Researcher: The chemical problem here is a mixed surface. The site on our target, 2'-deoxynucleoside 5'-phosphate N-hydrolase 1 from Methanolobus, is built from helices and loops where greasy and aromatic side chains sit among acids and bases. A binder must bury the first kind without stranding the second. The target, possibly one domain of the protein, reads: MKVFLSASIRGGRQMLSTYIEMCAYLQESGYQVPSWHVADPELEKTESLLTEQEIYIRDMEFLEKSDCMIAEVSTPSIGVGYEVCSALHRDMPVMCLYTPEANVSAMILGDERIICREYDSIGSMKKEIDDFLNSVNKP
The parent we start from is a small helical minibinder: SALEEALKRASIKELTMAFFHYLGLAKQITANGGPADPDAIEYKGNVYLVLRQMAKDITSNGKKDAARRQRYLDVAEETRQGIEAALRQ

Predicted starting complex, target first:
Amino acid sequence: MKVFLSASIRGGRQMLSTYIEMCAYLQESGYQVPSWHVADPELEKTESLLTEQEIYIRDMEFLEKSDCMIAEVSTPSIGVGYEVCSALHRDMPVMCLYTPEANVSAMILGDERIICREYDSIGSMKKEIDDFLNSVNKP
Amino acid sequence: SALEEALKRASIKELTMAFFHYLGLAKQITANGGPADPDAIEYKGNVYLVLRQMAKDITSNGKKDAARRQRYLDVAEETRQGIEAALRQ
Repeated sequence: MKVFLSASIRGGRQMLSTYIEMCAYLQESGYQVPSWHVADPELEKTESLLTEQEIYIRDMEFLEKSDCMIAEVSTPSIGVGYEVCSALHRDMPVMCLYTPEANVSAMILGDERIICREYDSIGSMKKEIDDFLNSVNKP
Repeated sequence: SALEEALKRASIKELTMAFFHYLGLAKQITANGGPADPDAIEYKGNVYLVLRQMAKDITSNGKKDAARRQRYLDVAEETRQGIEAALRQ
């Protein structure tokens, strides 16, 4: 099963360590993560090789190839919001994860199609990931 | 090689996706087994070939295109030097 991991790039990288933990946990659990680059510390260097259109094409291709989405939405990001909306229009299962102190948009929290889950530790984050992916794998 | 022939016919979209595919494999294997792992070296070689082809496909001589072409070539050379350094160990 392929999981699209969505997380802040241009909205800020202060939570990169969390994105790394999320990506590693998904891969260790046996899932493919087409969007692994979101957790790459060297991402800005790599993206300097690409035009804006090439970056957009890459992300939409990875989204199209994915079975579901997990988005970390604690850091506001136009790109994450765009990707969440795109996933919903493709009828993909979507979970959005955020910390207790996050100021998450009503566009996320108010959308009944999105599974919104708060986490306060890496452990509770992993539990929410497990619960979501178990629900996606059920017939 | 079969890869080089396929890359010559690839679109910019296919080259971009191939770049991230091989780069991702190379990084993952390097993290697990080190830079001298034969598979990491093979995938870095593939990254090199993709970057060279992306540079070749930029045929315009405008300042932005020349800078993009040179940037691909510079990263390709850095990749090649990294492979050589790993093989010396």

Modeller: On the target, the greasy part includes Trp36, Leu49, Leu50, Ile57 and Phe62. Around it lie the acids Asp40, Glu42, Glu54 and Glu61 and the bases Lys45, Arg58 and Lys65. All structures and outcomes here are computed: each effect is an interface score from a structure prediction model, with no experiment behind it. The starting parent has no pose the model trusts, so its contacts can't be read yet.

Researcher: Start on the binder's helix 2. What does L23T do, trading a greasy side chain for a smaller, partly polar one?

Modeller: It is expected to hurt, so Leu23 stays. Neither version gives a trustworthy pose, so no contact explains the drop. Threonine offers less greasy surface, which may be the cost.

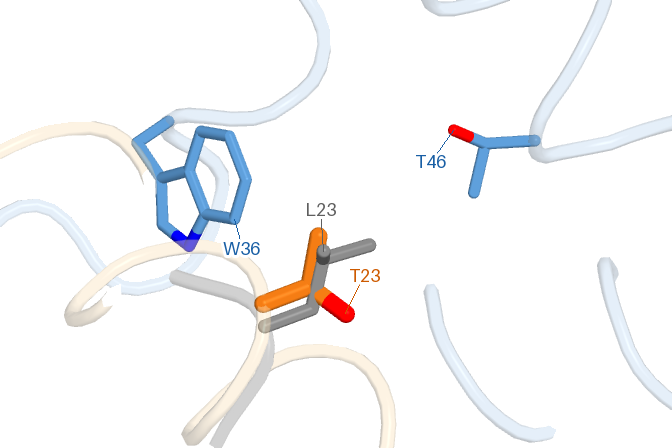
L23T on the binder, with the old side chain in gray, the new one in orange and the target's Trp36 and Thr46 in blue. Only one of the repeated predictions is pictured each time, with dashes for its possible hydrogen bonds; the discussion ignores those that don't recur across predictions.

Researcher: Next, a double variant on the same helix: F20E + K27Y. One mutation puts an acid in place of an aromatic ring, the other a ring in place of a base.

Modeller: The modelled interface deteriorates, and the parent is kept. The pose remains uncertain and the mutations came together, so neither can be blamed alone. One plausible cost is the loss of greasy surface at position 20.

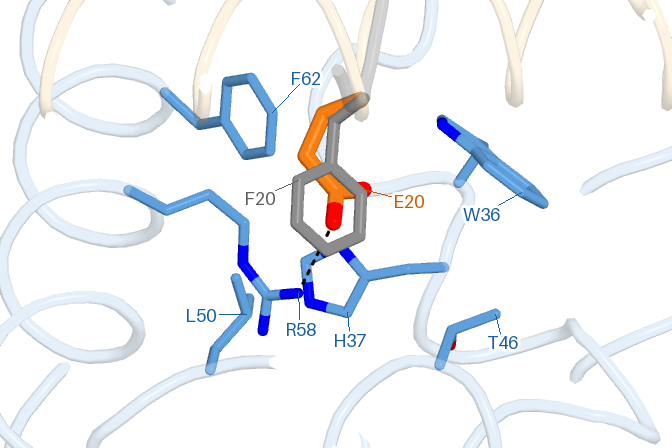
F20E on the binder, near the target's Trp36, His37, Thr46, Leu50, Arg58 and Phe62.

Researcher: Suppose position 20 stays greasy but loses its ring, and helix 4 swaps a base for a ring: F20L + R68F?

Modeller: That pair is predicted to be damaging, and neither mutation is carried forward. Without a reliable pose, the contacts can't say why. Leucine is smaller than phenylalanine and the Arg68 charge is gone; either change could matter, or both.

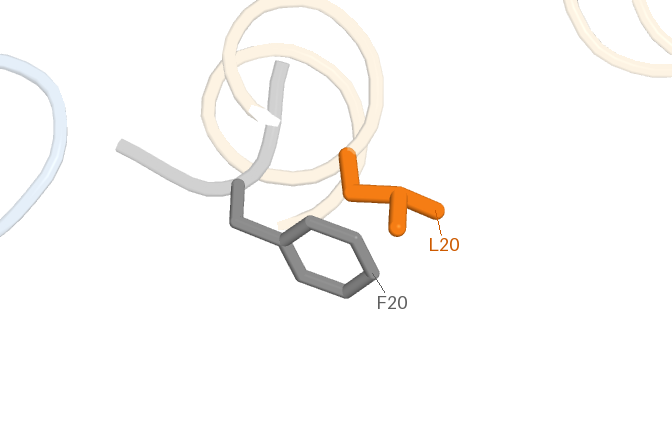
F20L on the binder, with the old binder laid onto the new pose and no target residue close enough to be drawn.

Researcher: Back to Lys27, now on its own. K27N keeps the position polar but shortens it and removes the charge.

Modeller: This variant is expected to reduce affinity, so Lys27 remains. No dependable contacts exist before or after. The likeliest reason is the lost positive charge, since the site carries several acids.

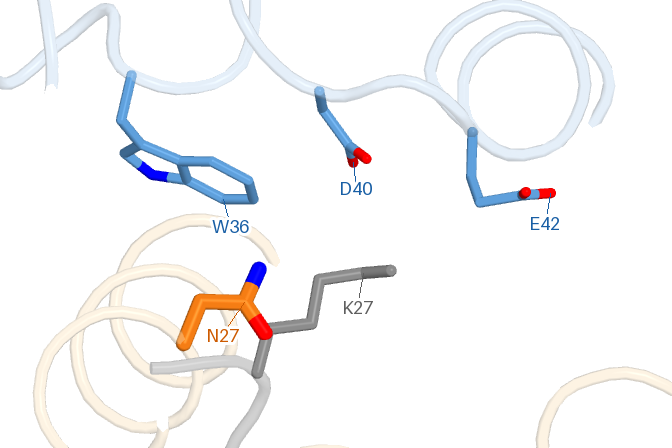
K27N on the binder, near the target's Trp36, Asp40 and Glu42.

Researcher: On helix 4, Y72E replaces a large aromatic side chain with an acid. Does the site accept it?

Modeller: Not according to the model: the interface gets worse, and Tyr72 stays in the parent. Again there is no confident placement to interpret. Glutamate gives up the ring's greasy surface and adds a negative charge, a poor exchange if this position faces something greasy.

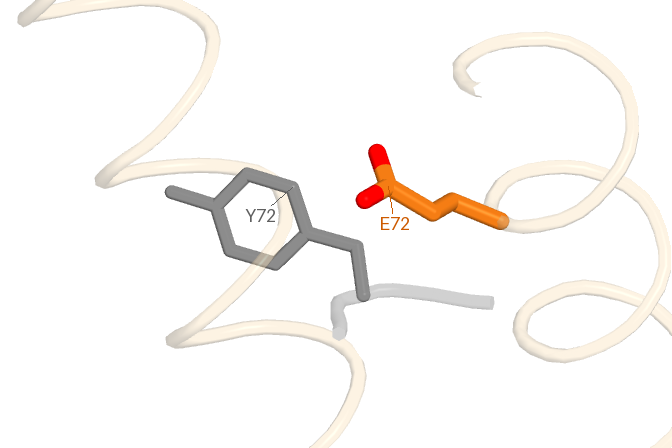
Y72E on the binder, with the old binder laid onto the new pose and no target residue close enough to be drawn.

Researcher: What if Lys27 keeps its charge in a bulkier form, while helix 3 gains a base: K27R + L51R?

Modeller: The pair is predicted to be damaging, and the parent stands. No contact can be trusted in either design. Arginine preserves the charge at position 27, so charge loss there can't be the explanation. The change of shape at 27 or the new charge at 51 could be, and this variant doesn't separate them.

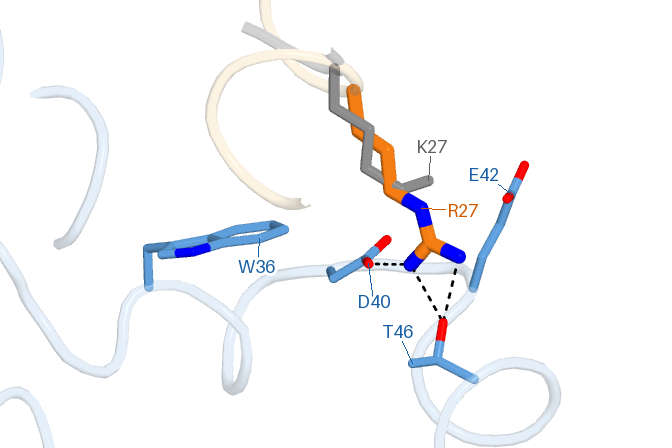
K27R on the binder, near the target's Trp36, Asp40, Glu42 and Thr46.

Researcher: Phe19 is next to Phe20 on helix 2. How does F19N fare, with a small polar amide replacing the ring?

Modeller: It is expected to hurt, and Phe19 is retained. The pose is still too uncertain to show what the ring touches. Asparagine is smaller and polar, so lost greasy surface is a fair guess.

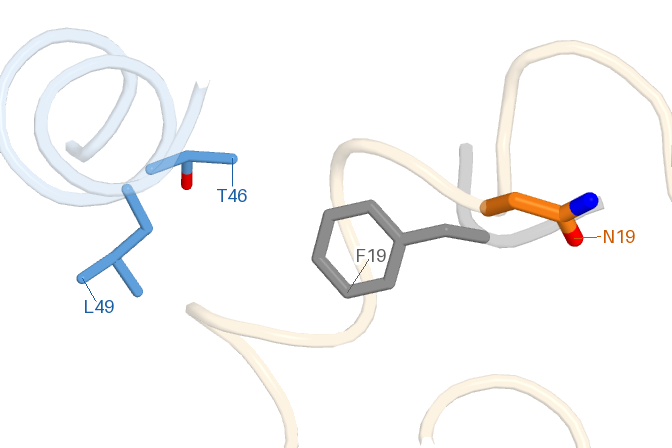
F19N on the binder, near the target's Thr46 and Leu49.

Researcher: Near the start of helix 2, T16V keeps the side chain's size but exchanges a hydroxyl for a methyl.

Modeller: The modelled interface improves, and T16V joins the parent. The model now also commits to a pose, in which Val16 rests against the target's Leu50, Glu54 and Arg58. Threonine's contacts were never resolved, so a direct comparison isn't possible. A fully greasy side chain probably suits Leu50, and the carbon chains of the other two, better than a hydroxyl does.

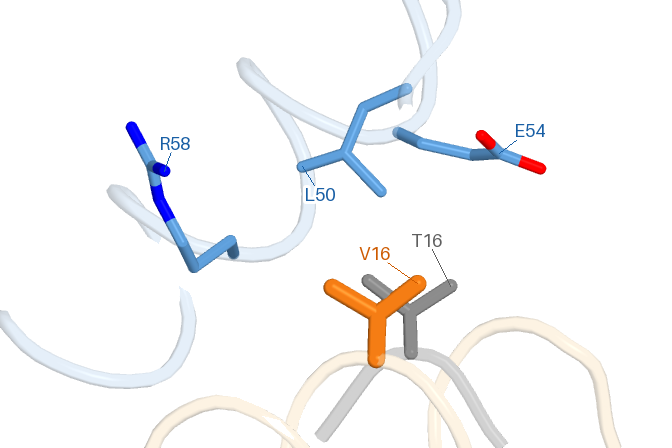
T16V on the binder, near the target's Leu50, Glu54 and Arg58.

Researcher: With contacts to read, try the neighbouring turn: I12L + K13V. The first reshapes a greasy side chain; the second removes a charge.

Modeller: The two together are predicted to be tolerated, with essentially no change, so the parent isn't updated. Leu12 covers the target's Glu54 just as Ile12 does. Val13 still lies on Ile57 and Glu61 but loses Lys13's salt bridge with Glu61. Phe20 also loses its packing on Trp36. The retained greasy contact may offset the missing charge pair.

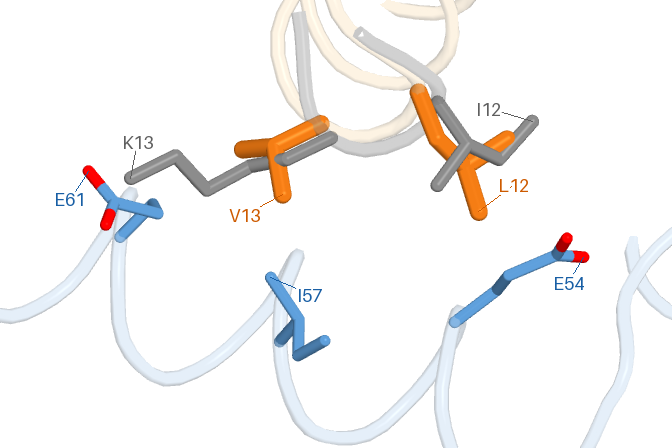
K13V and I12L on the binder, near the target's Glu54, Ile57 and Glu61.

Researcher: Gly24 has no side chain at all. Does G24Y find something to hold?

Modeller: Overall it makes no real difference, and Gly24 stays for now. Glycine makes only marginal contact with the target's Trp36, whereas Tyr24 packs against that ring and hydrogen-bonds to Gln27. The binder's Tyr72 also gains a hydrogen bond to Glu54. Against that, Val16 leaves Leu50, Met17 leaves Arg58, and the hydrogen bond from Phe20's backbone to Trp36 disappears. Gains and losses seem to cancel.

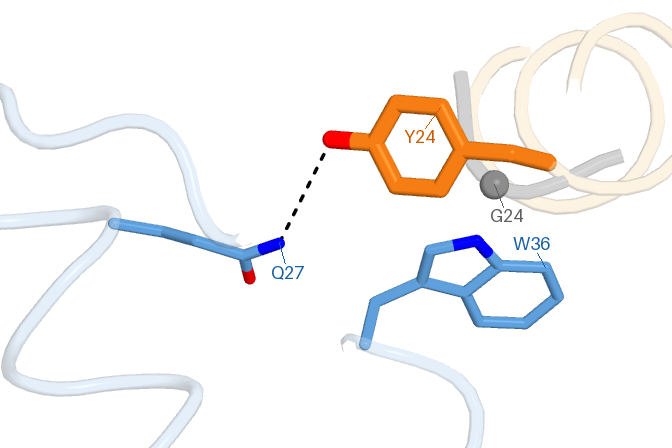
G24Y on the binder, near the target's Gln27 and Trp36.

Researcher: Return to Leu23 with a gentler change. L23V stays greasy and is only slightly smaller.

Modeller: Even so, the variant is expected to reduce affinity, and Leu23 is kept. In the parent, Leu23 packs on the target's Trp36; with valine the model loses its confident pose. The shorter side chain probably covers that broad ring less well.

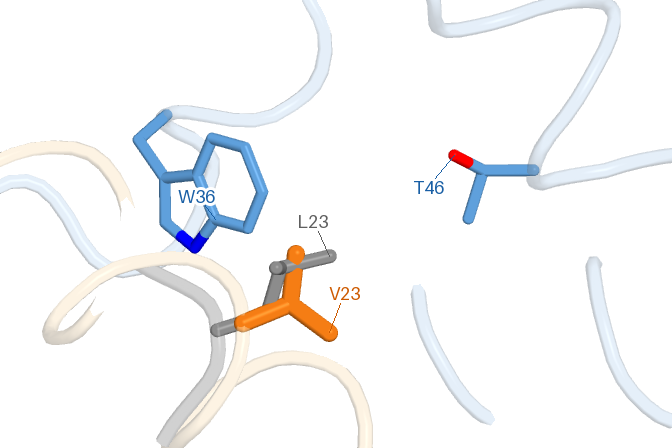
L23V on the binder, near the target's Trp36 and Thr46.

Researcher: And L23A, which cuts the side chain back to a single methyl?

Modeller: The modelled interface deteriorates sharply, so the parent is unchanged. Leucine's packing on Trp36 is again replaced by an unreliable pose. Alanine leaves very little to cover the ring, which fits a larger drop than valine's.

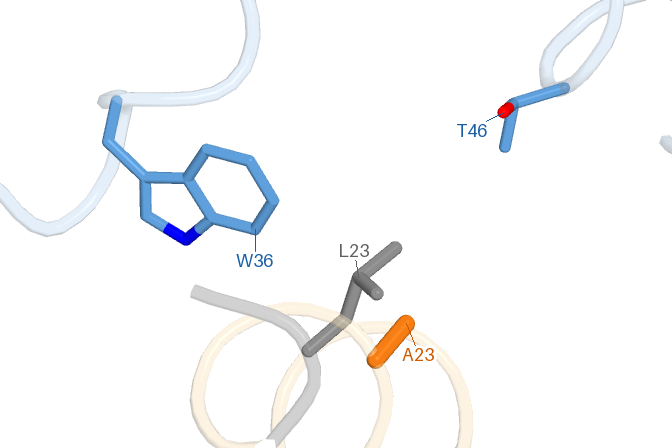
L23A on the binder, near the target's Trp36 and Thr46.

Researcher: Perhaps length matters more than greasiness. Consider L23R + T59S, with a long charged side chain on helix 2 and a minor trim in a loop.

Modeller: This combination is predicted to be highly damaging, and neither mutation is adopted. The pose is no longer trustworthy, and Leu23's hold on Trp36 goes with it. Thr59 has no lasting contact with the target, so Arg23 is the likelier culprit, though the pair doesn't prove it. A charge is a poor stand-in for a greasy side chain against that ring.

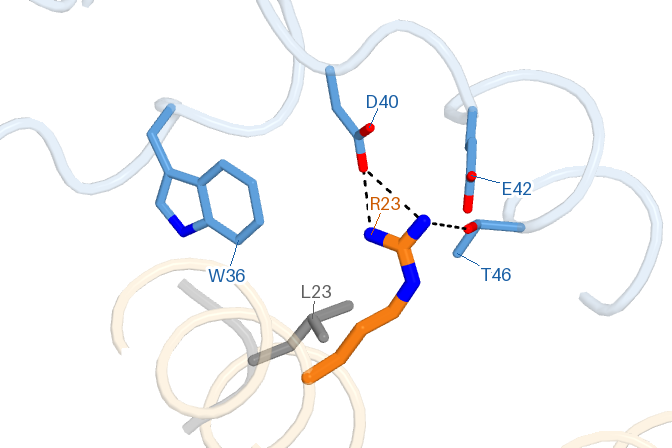
L23R on the binder, near the target's Trp36, Asp40, Glu42 and Thr46.

Researcher: Gly24 accepted a tyrosine. What about an acid there, G24D?

Modeller: That one is expected to hurt badly, so glycine remains. The parent's slight contact with Trp36 gives way to a pose the model doesn't trust. Aspartate brings a negative charge beside a mostly greasy ring, with none of tyrosine's aromatic surface to compensate.

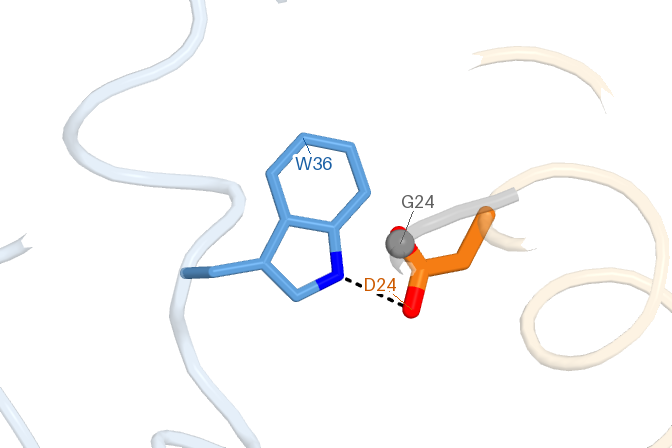
G24D on the binder, near the target's Trp36.

Researcher: On helix 4, V75A trims a greasy side chain. Is the lost bulk missed?

Modeller: Hardly: the prediction is level with the parent, which is kept. Both Val75 and Ala75 pack on the target's Leu49. Around them, Tyr72 gains a hydrogen bond to Glu54, while Val16 loses Leu50, Met17 loses Arg58 and Phe19 loses Leu49. A small side chain appears sufficient here.

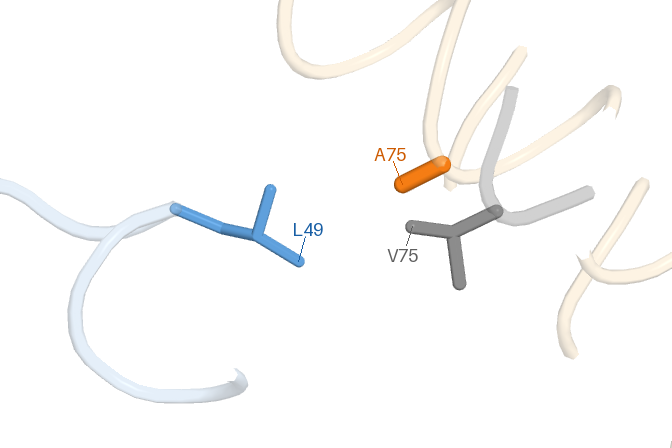
V75A on the binder, near the target's Leu49.

Researcher: What does G62D do, placing an acid in a binder loop?

Modeller: It is predicted to be tolerated, with no meaningful shift, and the parent carries on as before. Neither Gly62 nor Asp62 makes a lasting contact with the target, so a neutral result is unsurprising.

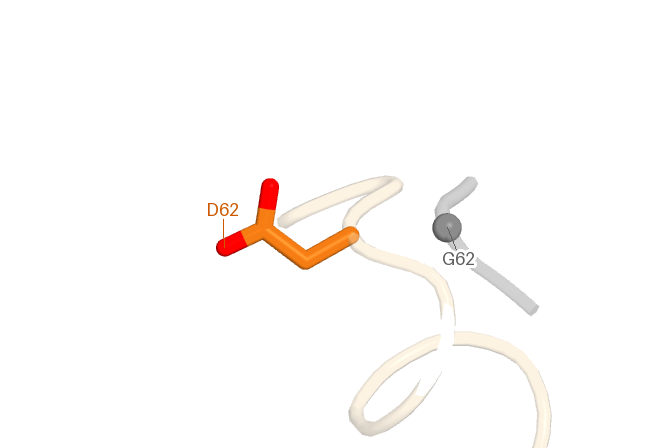
G62D on the binder, with no target residue close enough to be drawn.

Researcher: Tyr72 once more. Y72I gives up the ring and hydroxyl but stays greasy.

Modeller: It is predicted to be strongly advantageous, and Y72I enters the parent beside T16V. Tyr72 packs on the target's Leu49, and its side chain hydrogen-bonds to that residue's backbone. Ile72 keeps the packing and gives up the bond. The binder's Arg68 now packs on Leu49 and its side chain bonds to the same backbone. Val16's contact with Arg58 and the bond from Phe20's backbone to Trp36 are lost. Perhaps the smaller Ile72 makes room for Arg68.

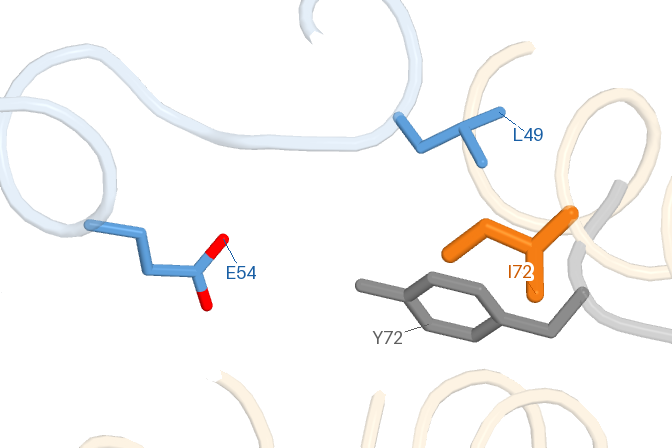
Y72I on the binder, near the target's Leu49 and Glu54.

Researcher: With Ile72 in place, revisit two earlier mutations as a pair: G24Y + V75A.

Modeller: Together they are expected to enhance affinity, and both are carried forward. Tyr24 packs on the target's Trp36, where glycine barely reached, and Ala75 keeps Val75's place on Leu49. Val16 regains Arg58, while Lys27 no longer packs on Asp40. Each mutation was neutral alone, but in the Tyr72 parent. The added aromatic contact is a plausible source of the gain, though the pair leaves the credit unassigned.

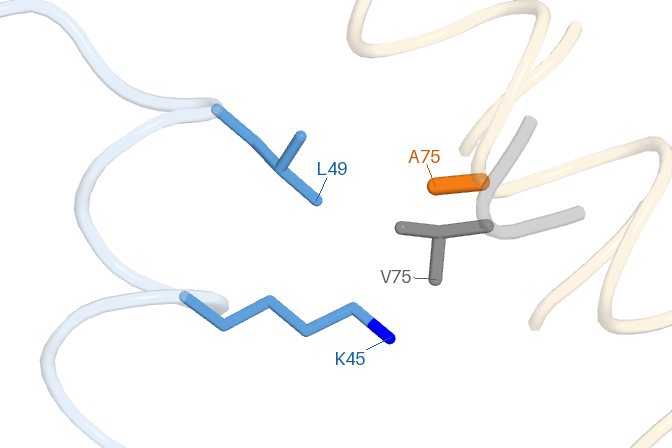
V75A on the binder, near the target's Lys45 and Leu49.

Researcher: Which design is best overall, and what does it hold on to?

Modeller: The latest parent, carrying T16V, Y72I, G24Y and V75A. It is predicted to be far better than the start, and its modelled interface is confident. Its sequence is: SALEEALKRASIKELVMAFFHYLYLAKQITANGGPADPDAIEYKGNVYLVLRQMAKDITSNGKKDAARRQRILDAAEETRQGIEAALRQ

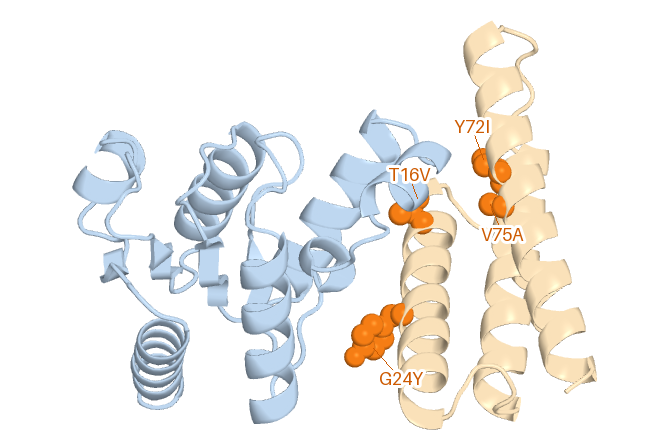
The whole final complex, with the target in pale blue, the binder in pale orange and the side chains that differ from the start as orange spheres.

Researcher: So what does this target want from a binder?

Modeller: The predictions favor a greasy helix 2 facing Trp36, Leu50 and the helix beyond. Position 23 is the clearest case: it wants leucine on Trp36, and shorter, polar or charged replacements all fare worse. Position 24 can add an aromatic ring against Trp36 but should not carry an acid. Valine suits position 16. Phenylalanine is favored at 19, where asparagine loses out, and probably at 20, though both replacements there came with another mutation.

Helix 4 should offer Leu49 compact, greasy side chains. Isoleucine is strongly favored over tyrosine at 72, where glutamate also does poorly, and alanine is enough at 75.

Charges belong at the rim, each opposite its partner. Lys27 forms salt bridges with Asp40 and Glu42, and asparagine there is unfavorable. Arg68 pairs with Glu54 and bonds to Leu49's backbone, but its one replacement was tested alongside F20L, so its own worth is unproven. Lys13 pairs with Glu61, yet losing that bridge alongside I12L cost nothing noticeable.

Above all, avoid shrinking or charging the surface that covers Trp36. Whether any of these designs really binds remains unknown.